The target is a YvrJ family protein from Bacillota.

Target sequence: MEDLWTQVGNVGFPMVMAFYLLVRMEPLIKELQKSVTLLTVVVARLGGLDYQEAKGLLEGKGVSK

The binding site is a long, mostly helical surface covering much of the chain. An 89-residue minibinder lies against it with two helices.

Starting binder: SPEAIEASKIANRGRKLATDYTQINILIDILLKKLKEEEAKKEKDEKLIKEIKEALSAAYKTRSEIEAFIAMLGVAIAFFAAYLHAVNN

Predicted starting complex, target first:
Amino acid sequence: MEDLWTQVGNVGFPMVMAFYLLVRMEPLIKELQKSVTLLTVVVARLGGLDYQEAKGLLEGKGVSK
Amino acid sequence: SPEAIEASKIANRGRKLATDYTQINILIDILLKKLKEEEAKKEKDEKLIKEIKEALSAAYKTRSEIEAFIAMLGVAIAFFAAYLHAVNN
Repeated sequence: MEDLWTQVGNVGFPMVMAFYLLVRMEPLIKELQKSVTLLTVVVARLGGLDYQEAKGLLEGKGVSK
Repeated sequence: SPEAIEASKIANRGRKLATDYTQINILIDILLKKLKEEEAKKEKDEKLIKEIKEALSAAYKTRSEIEAFIAMLGVAIAFFAAYLHAVNN
């Protein structure tokens, strides 16, 4: 027979931890995206860039090129 | 299904982090190239060099944060996989 406490730990705790991490990560990922966007603007303002690369980053296309 | 919805949320967060990681590495490379060009000039623009160095510092910090969140997503995936294993057995 499985121990009921083991069963709670095997099902309930992993689900709580996954939920906790996913909820905590959402606003932080949004802040990281803002940081990347702001750095893109700063880099373009500094004026020493491959224009096509900077333009691609602003449009979201730079990853595949 | 609830499980499919959660898996979709995880995948979407992973794509966002991977995109940010690619973009920050491109920005770092651009900044490093510009810094080398400006430092090689005989007539140096010290204000611009300082601004590039500050942007590099911020970019390196941002890259480290993205790396940490990629690791945290990996931990969340491991917990989610453990949950799925438990409910299927």

All structures here are computed, and each change in binding is a model's estimate of interface quality rather than a measurement. Every variant is made from and compared with the template, the best design so far. Target residues are always labelled as such, and all others belong to the binder.

## Variant 1

Problem: What happens when K34S shortens a lysine in helix 1?

Solution: Computed binding goes down. K34 only grazes target L46 and G47, yet with serine the binder cannot be placed confidently. Such faint contacts do not explain the loss.

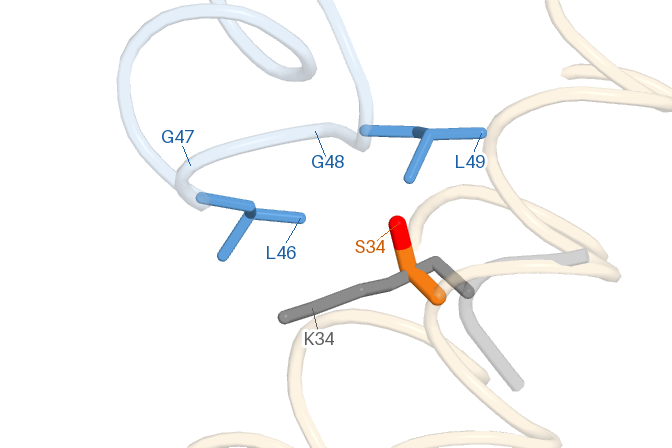
K34S is shown near target L46 and G47, with the old side chain gray, the new one orange and target residues blue. These views use one predicted model apiece and draw its polar contacts as dashes; a bond that most other predictions lack is treated as absent in the text.

## Variant 2

Problem: T19Y+I52Y adds a tyrosine to each helix. How does the design fare?

Solution: The modelled interface deteriorates, leaving no reliable pose. T19 has no lasting target contact, and I52 just brushes target L46. A bulky ring may fit poorly, but neither mutation is tested alone.

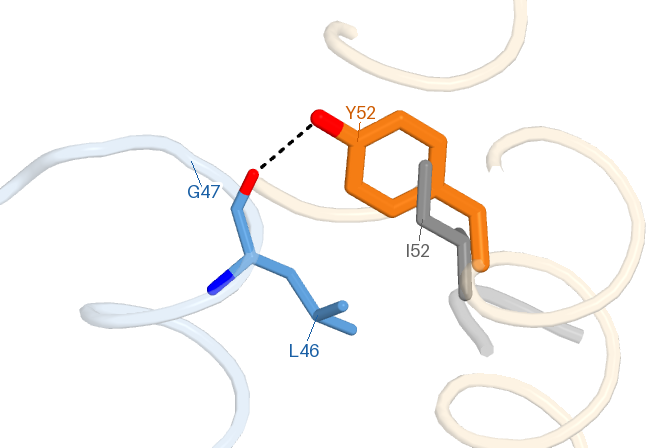
I52Y is shown beside target L46 and G47.

## Variant 3

Problem: What follows from L27I+F80S, which reshapes one side chain and removes the ring from another?

Solution: The result is a predicted loss, with the binder's placement uncertain. L27 sits against target L39, T40 and V43, while F80 scarcely reaches target A18. Isoleucine branches closer to the backbone and may fit that three-residue patch less well, though F80S could also be responsible.

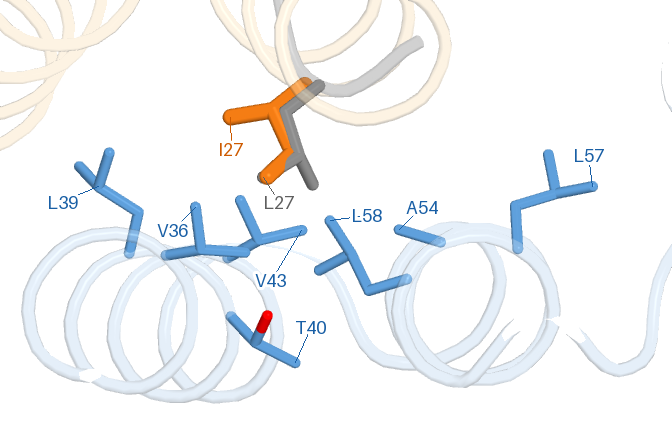
L27I appears among target V36, L39, T40 and V43.

## Variant 4

Problem: How does helix 2 take E65L+F69Y+L73W?

Solution: Computed binding falls, and no dependable pose emerges. In the template, E65 meets target L32, F69 meets target L28 and L32, and L73 meets target M25. Enlarging two side chains a turn apart may crowd this nonpolar stretch, although the three effects cannot be separated.

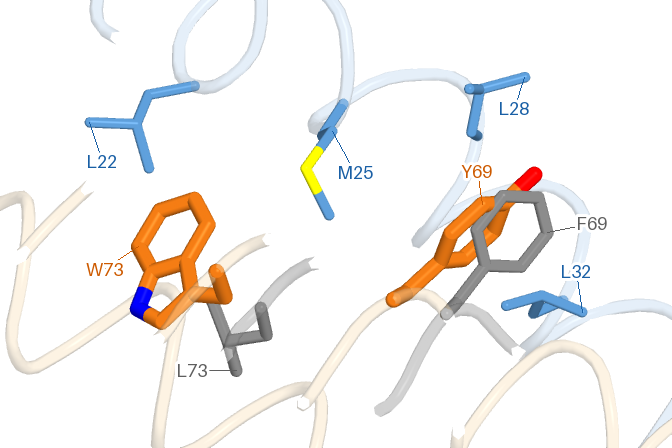
F69Y and L73W are drawn with target L22, M25, L28 and L32.

## Variant 5

Problem: L48F+A55K+F69Y enlarges three side chains in helix 2. Which way does the prediction move?

Solution: Computed binding goes down. L48 rests on target L46, A55 skims target L39, V42 and L46, and F69 contacts target L28 and L32. These greasy partners offer little to a lysine charge or a tyrosine hydroxyl, but without a trustworthy pose for the variant that reason is an inference.

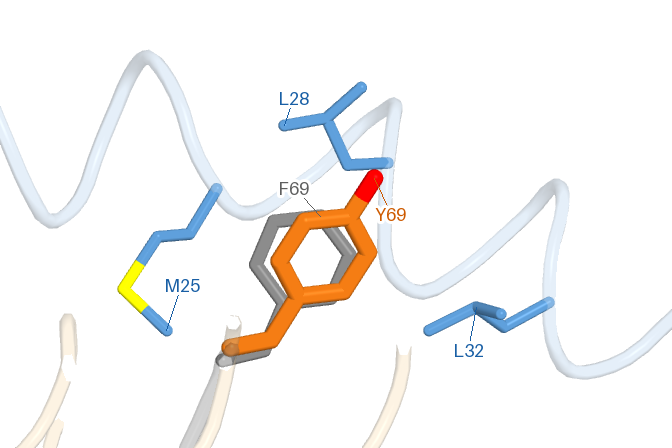
F69Y is shown with target M25, L28 and L32.

## Variant 6

Problem: What is the effect of replacing two helix 2 isoleucines through I52W+I66M?

Solution: There is a large predicted loss, and the binder has no convincing placement. I52 lightly touches target L46, and I66 lies against target L32. Both replacements are hydrophobic, which suggests a problem of size or shape at one or both sites.

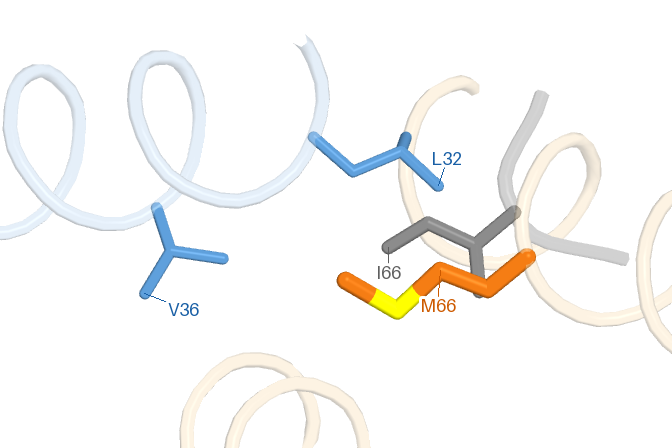
I66M appears beside target L32 and V36.

## Variant 7

Problem: K34E+Y83Q reverses a charge and trades a ring for an amide. What results?

Solution: The modelled interface deteriorates, and the new contacts are unresolved. Y83 covers target V11 and M15, a nonpolar patch that glutamine may suit less well. K34 has only marginal contact with target L46 and G47, but variant 1 warns against assuming that changing it is harmless.

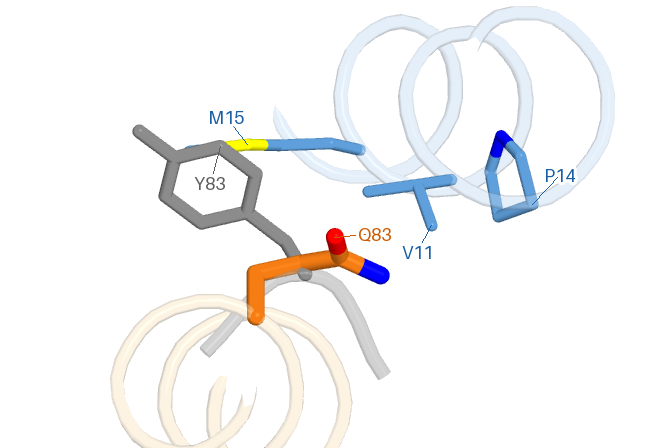
Y83Q is drawn with target V11, P14 and M15.

## Variant 8

Problem: How does L27K+F69T, with one mutation in each helix, compare with the template?

Solution: Computed binding drops sharply, with no credible pose. L27 normally nestles against target L39, T40 and V43, where burying a lysine charge would probably be costly. F69T also removes a ring from target L28 and L32, and its share of the loss is unknown.

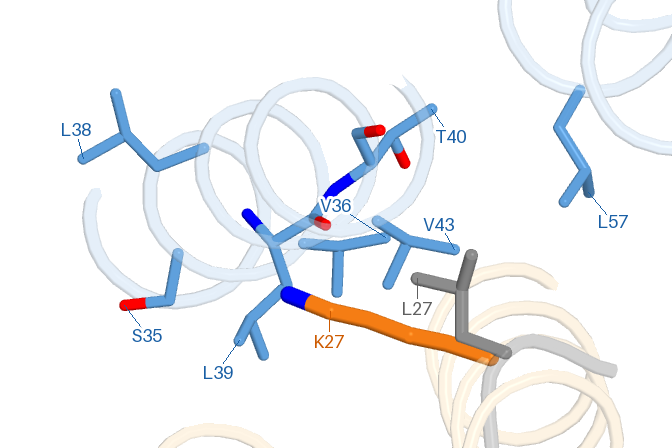
L27K, with the variant laid onto the template's pose, is shown near target L39, T40 and V43.

## Variant 9

Problem: What does redistributing charge through T22K+Q23E+E65A do?

Solution: It brings a predicted loss and an uncertain pose. T22 has no steady partner, Q23 leans on target V36, and E65 on target L32. A new charge beside valine or the shorter reach of alanine could contribute. The starting design remains the template.

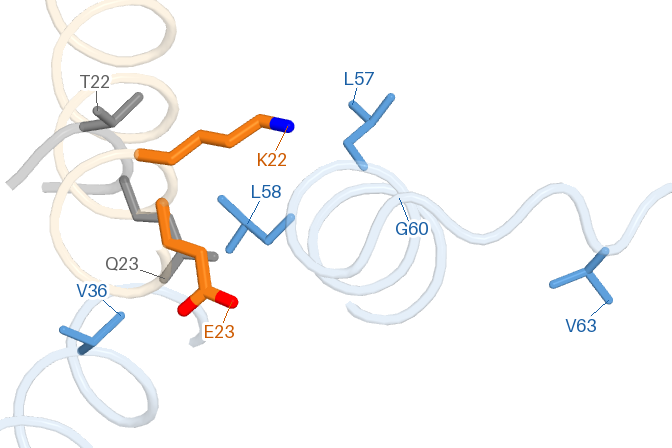
Q23E and T22K appear with target V36, L57, L58 and V63.

## Variant 10

Problem: F69I exchanges a helix 2 ring for a branched aliphatic side chain. What is the outcome?

Solution: Computed binding goes up, and F69I enters the template. I69 keeps the contacts with target L28 and L32 and adds target M25, suggesting that a smaller side chain lets the helices settle together better.

Elsewhere, E6, R13 and L27 pick up target L22, M25 and L58, respectively, while D20 loses target Q33 and I30 loses target L49.

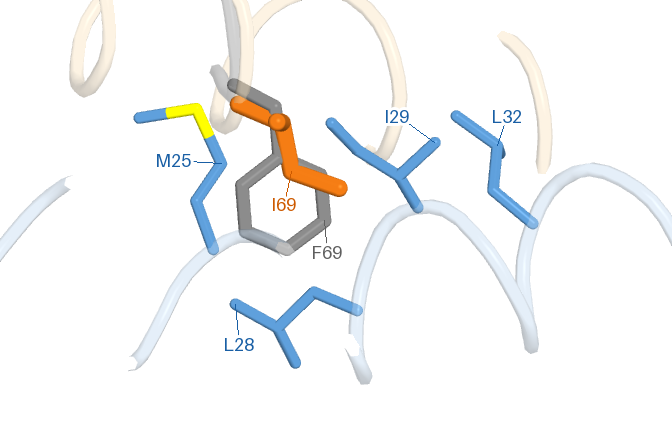
F69I is shown among target M25, L28, I29 and L32.

## Variant 11

Problem: D20L+A55T removes a charge from helix 1 and enlarges an alanine in helix 2. How does it fare?

Solution: The modelled interface improves, and both mutations are carried forward. Where D20 touches only target V36, L20 spans target L32, Q33 and V36. T55 turns alanine's glancing contacts into packing against target V42 and L46. Both plausibly cover nonpolar surface better, so neither takes sole credit. Meanwhile, E6 shifts from target L22 to target F19, and K9 reaches target L22.

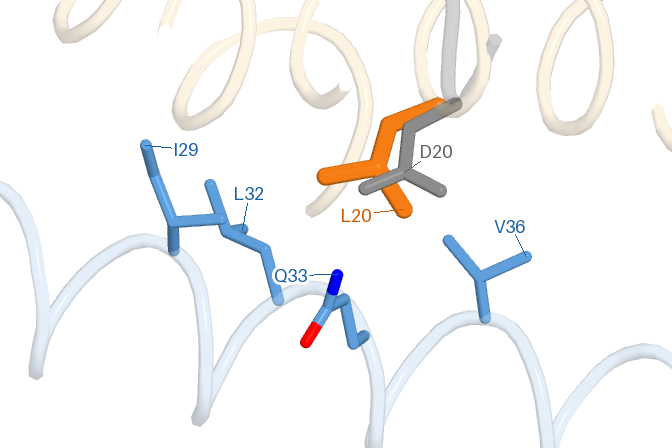
D20L is drawn with target I29, L32, Q33 and V36.

## Variant 12

Problem: What happens when helix 1 receives E6V+R13N+T22I?

Solution: This is a predicted gain, and all three mutations join the template. V6 retains glutamate's contacts with target M15 and F19 and adds target L22, a patch suited to a nonpolar side chain. N13 preserves arginine's hydrogen bond to the backbone of target L22 and its packing against target M25 and I29, but gives up the salt bridge to target E26.

K9 takes over that bridge and also meets target V23, while F80 gains target M15 and M72 loses target L28. Position 22 has no steady contact before or after. The benefit belongs to the set as a whole.

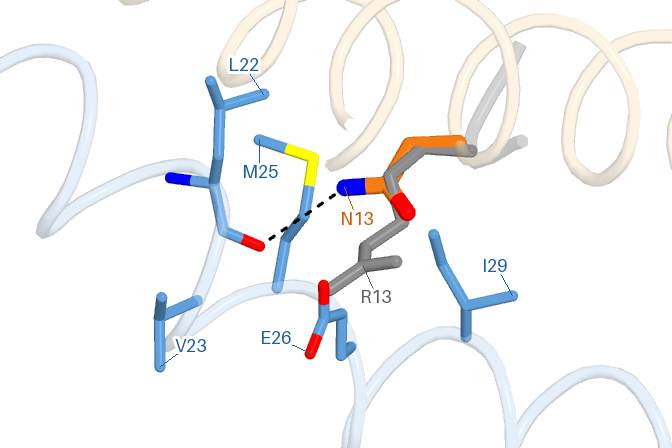
R13N appears with target L22, M25, E26 and I29.

## Variant 13

Problem: I22T+I69T turns two isoleucines into threonines. How does the interface respond?

Solution: Computed binding is about the same, so the template stays. Position 22 still lacks a stable partner. T69 holds target M25 but lets go of target L28 and L32, while M72 gains target L28, perhaps compensating. This tolerance suggests that compactness at position 69 matters more than isoleucine's particular contacts, and points to L27K as the likelier problem in variant 8.

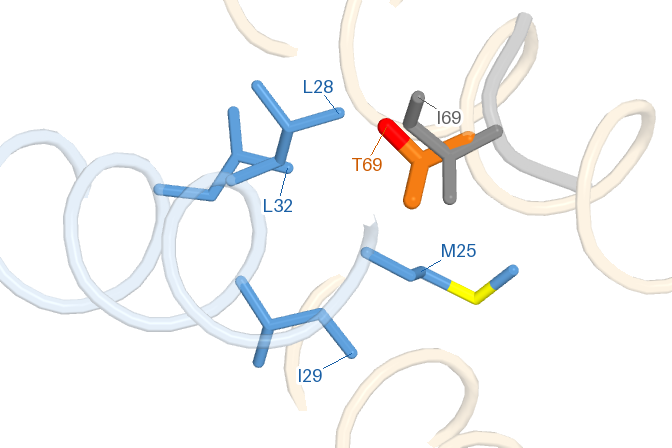
I69T is shown with target M25, L28, I29 and L32.

## Variant 14

Problem: What comes of placing an isoleucine in each helix with T19I+M72I?

Solution: The modelled interface holds level, and neither mutation is kept. Position 19 loses its faint contact with target loop residues V63 and S64. I72 retains target L21 and M25 but lacks methionine's contact with target R24, which therefore seems dispensable.

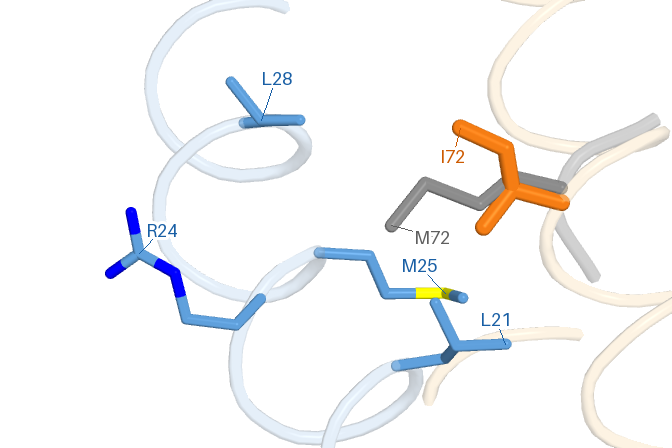
M72I is drawn beside target L21, R24, M25 and L28.

## Variant 15

Problem: How does replacing a leucine in each helix through L17I+L48Y turn out?

Solution: There is no clear predicted gain or loss, and the template stands. L17 presses against target I29, whereas I17 only skims target I29 and L32. Y48 turns a light touch on target L46 into packing plus a hydrogen bond to its backbone. The two effects may cancel, or both may be small.

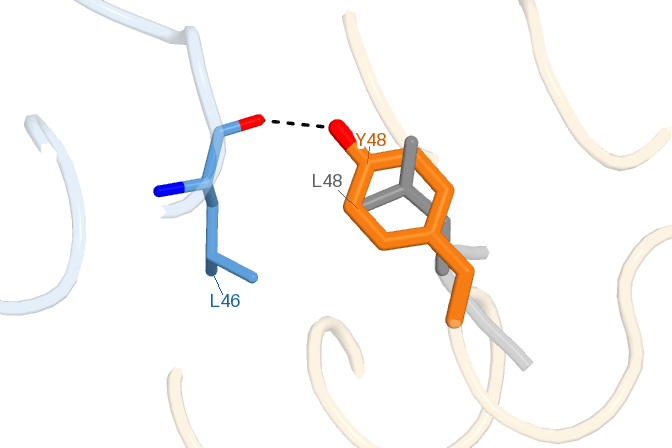
L48Y appears next to target L46.

## Variant 16

Problem: K9Y+A82W+Y83I adds two aromatic side chains and removes another. What follows?

Solution: Computed binding goes down, and the variant is set aside. K9 lies along target F19, L22 and V23 and pairs with target E26. Y9 hydrogen-bonds to target E26 and the backbone of target L22, but packs only against the latter and cannot form a salt bridge.

W82 engages target F13 and P14, where alanine only grazes the proline, and I83 trades target V11 for P14 while keeping target M15. V6 and F80 both lose target M15, and N13 loses target M25. These scattered losses may outweigh the new contacts.

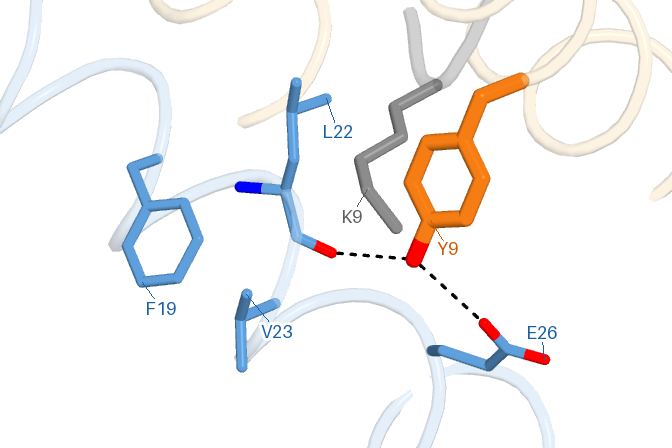
K9Y is shown with target F19, L22, V23 and E26.

## Variant 17

Problem: What does I10L+I30E, which replaces two helix 1 isoleucines, do?

Solution: Computed binding barely moves, leaving the template in place. Position 10 still contacts target L22, and position 30 still contacts target V43. Glutamate may lay its methylene groups against the valine while keeping its charge in solvent.

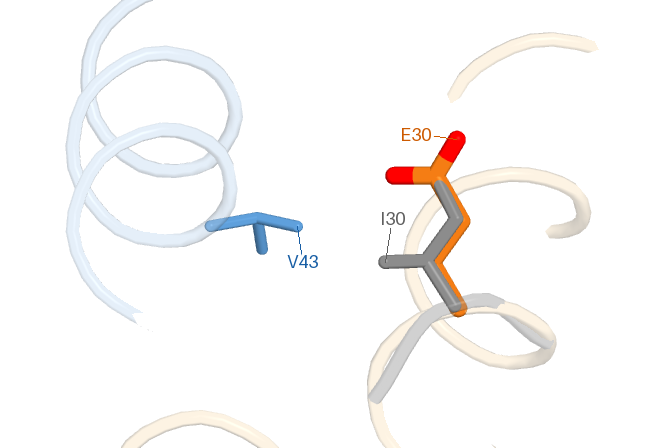
I30E is drawn beside target V43.

## Variant 18

Problem: L31A+L73F shrinks a helix 1 leucine and enlarges one in helix 2. What is the net effect?

Solution: The modelled interface is about as good as before, and the pair is not adopted. A31 gives up target V43, while F73 keeps target M25 and adds target L22. I52 also gains target L46. Added packing may offset what is lost, and position 73 appears to have room for a phenyl ring.

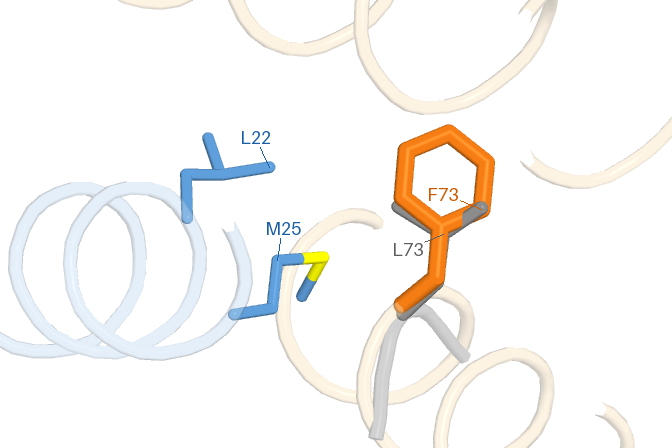
L73F appears with target L22 and M25.

## Variant 19

Problem: What happens when Y83F removes a hydroxyl near the end of helix 2?

Solution: Predicted binding is essentially unchanged, and Y83 stays. Both rings cover target V11 and M15, so the hydroxyl seems to add little. The ring may matter more, since both variants lacking it fare worse, though each carries other mutations.

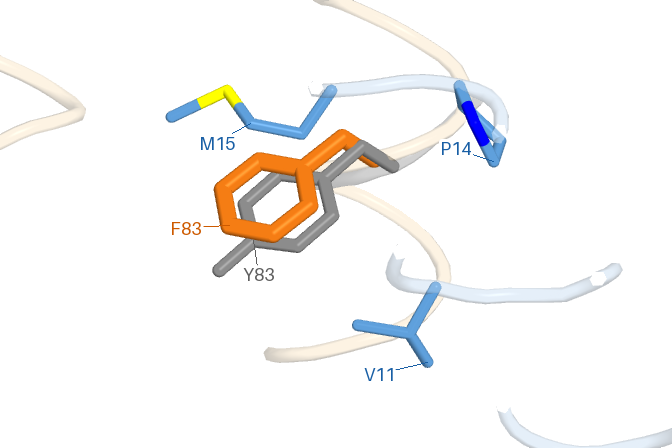
Y83F is shown with target V11, P14 and M15.

## What this target wants

The best design is variant 12, which carries E6V+R13N+D20L+T22I+A55T+F69I. Its computed binding is far better than that of the starting design, and its interface is confidently predicted.

Final binder: SPEAIVASKIANNGRKLATLYIQINILIDILLKKLKEEEAKKEKDEKLIKEIKETLSAAYKTRSEIEAIIAMLGVAIAFFAAYLHAVNN

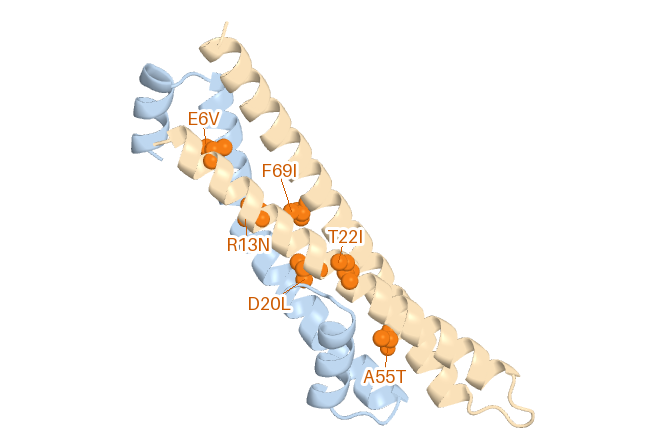
The final complex is shown with the target pale blue, the binder pale orange and the side chains that differ from the start as orange spheres.

The predictions favor a long hydrophobic face shared between two helices. On helix 1, it includes valine at position 6 against target M15, F19 and L22, leucine at 20 against target L32, Q33 and V36, and leucine at 27 against target L39, T40, V43 and L58. Two polar contacts accompany this packing: K9 pairs with target E26, and N13 hydrogen-bonds to the backbone of target L22.

On helix 2, the clearest preference is for a compact side chain at 69, facing target M25, L28 and L32, since F69I is the only predicted gain traced to a single mutation. T55 covers target V42 and L46, I66 meets target L32, and nonpolar residues at 72, 73, 75 and 76 line target L21, L22 and M25. Rings at 79, 80 and 83 cover the stretch from target V11 to L21.

The predictions argue against replacing K34 and, less directly because the mutations come in groups, against lysine at 27 or 55, large rings at 52, tyrosine at 69, and giving up K9 or the ring at 83. Positions 10, 30, 31 and 72 tolerate the substitutions tried. Overall, the modelled interface favors side chains that fit the surface, and extra bulk or hydrogen bonds do not reliably improve it.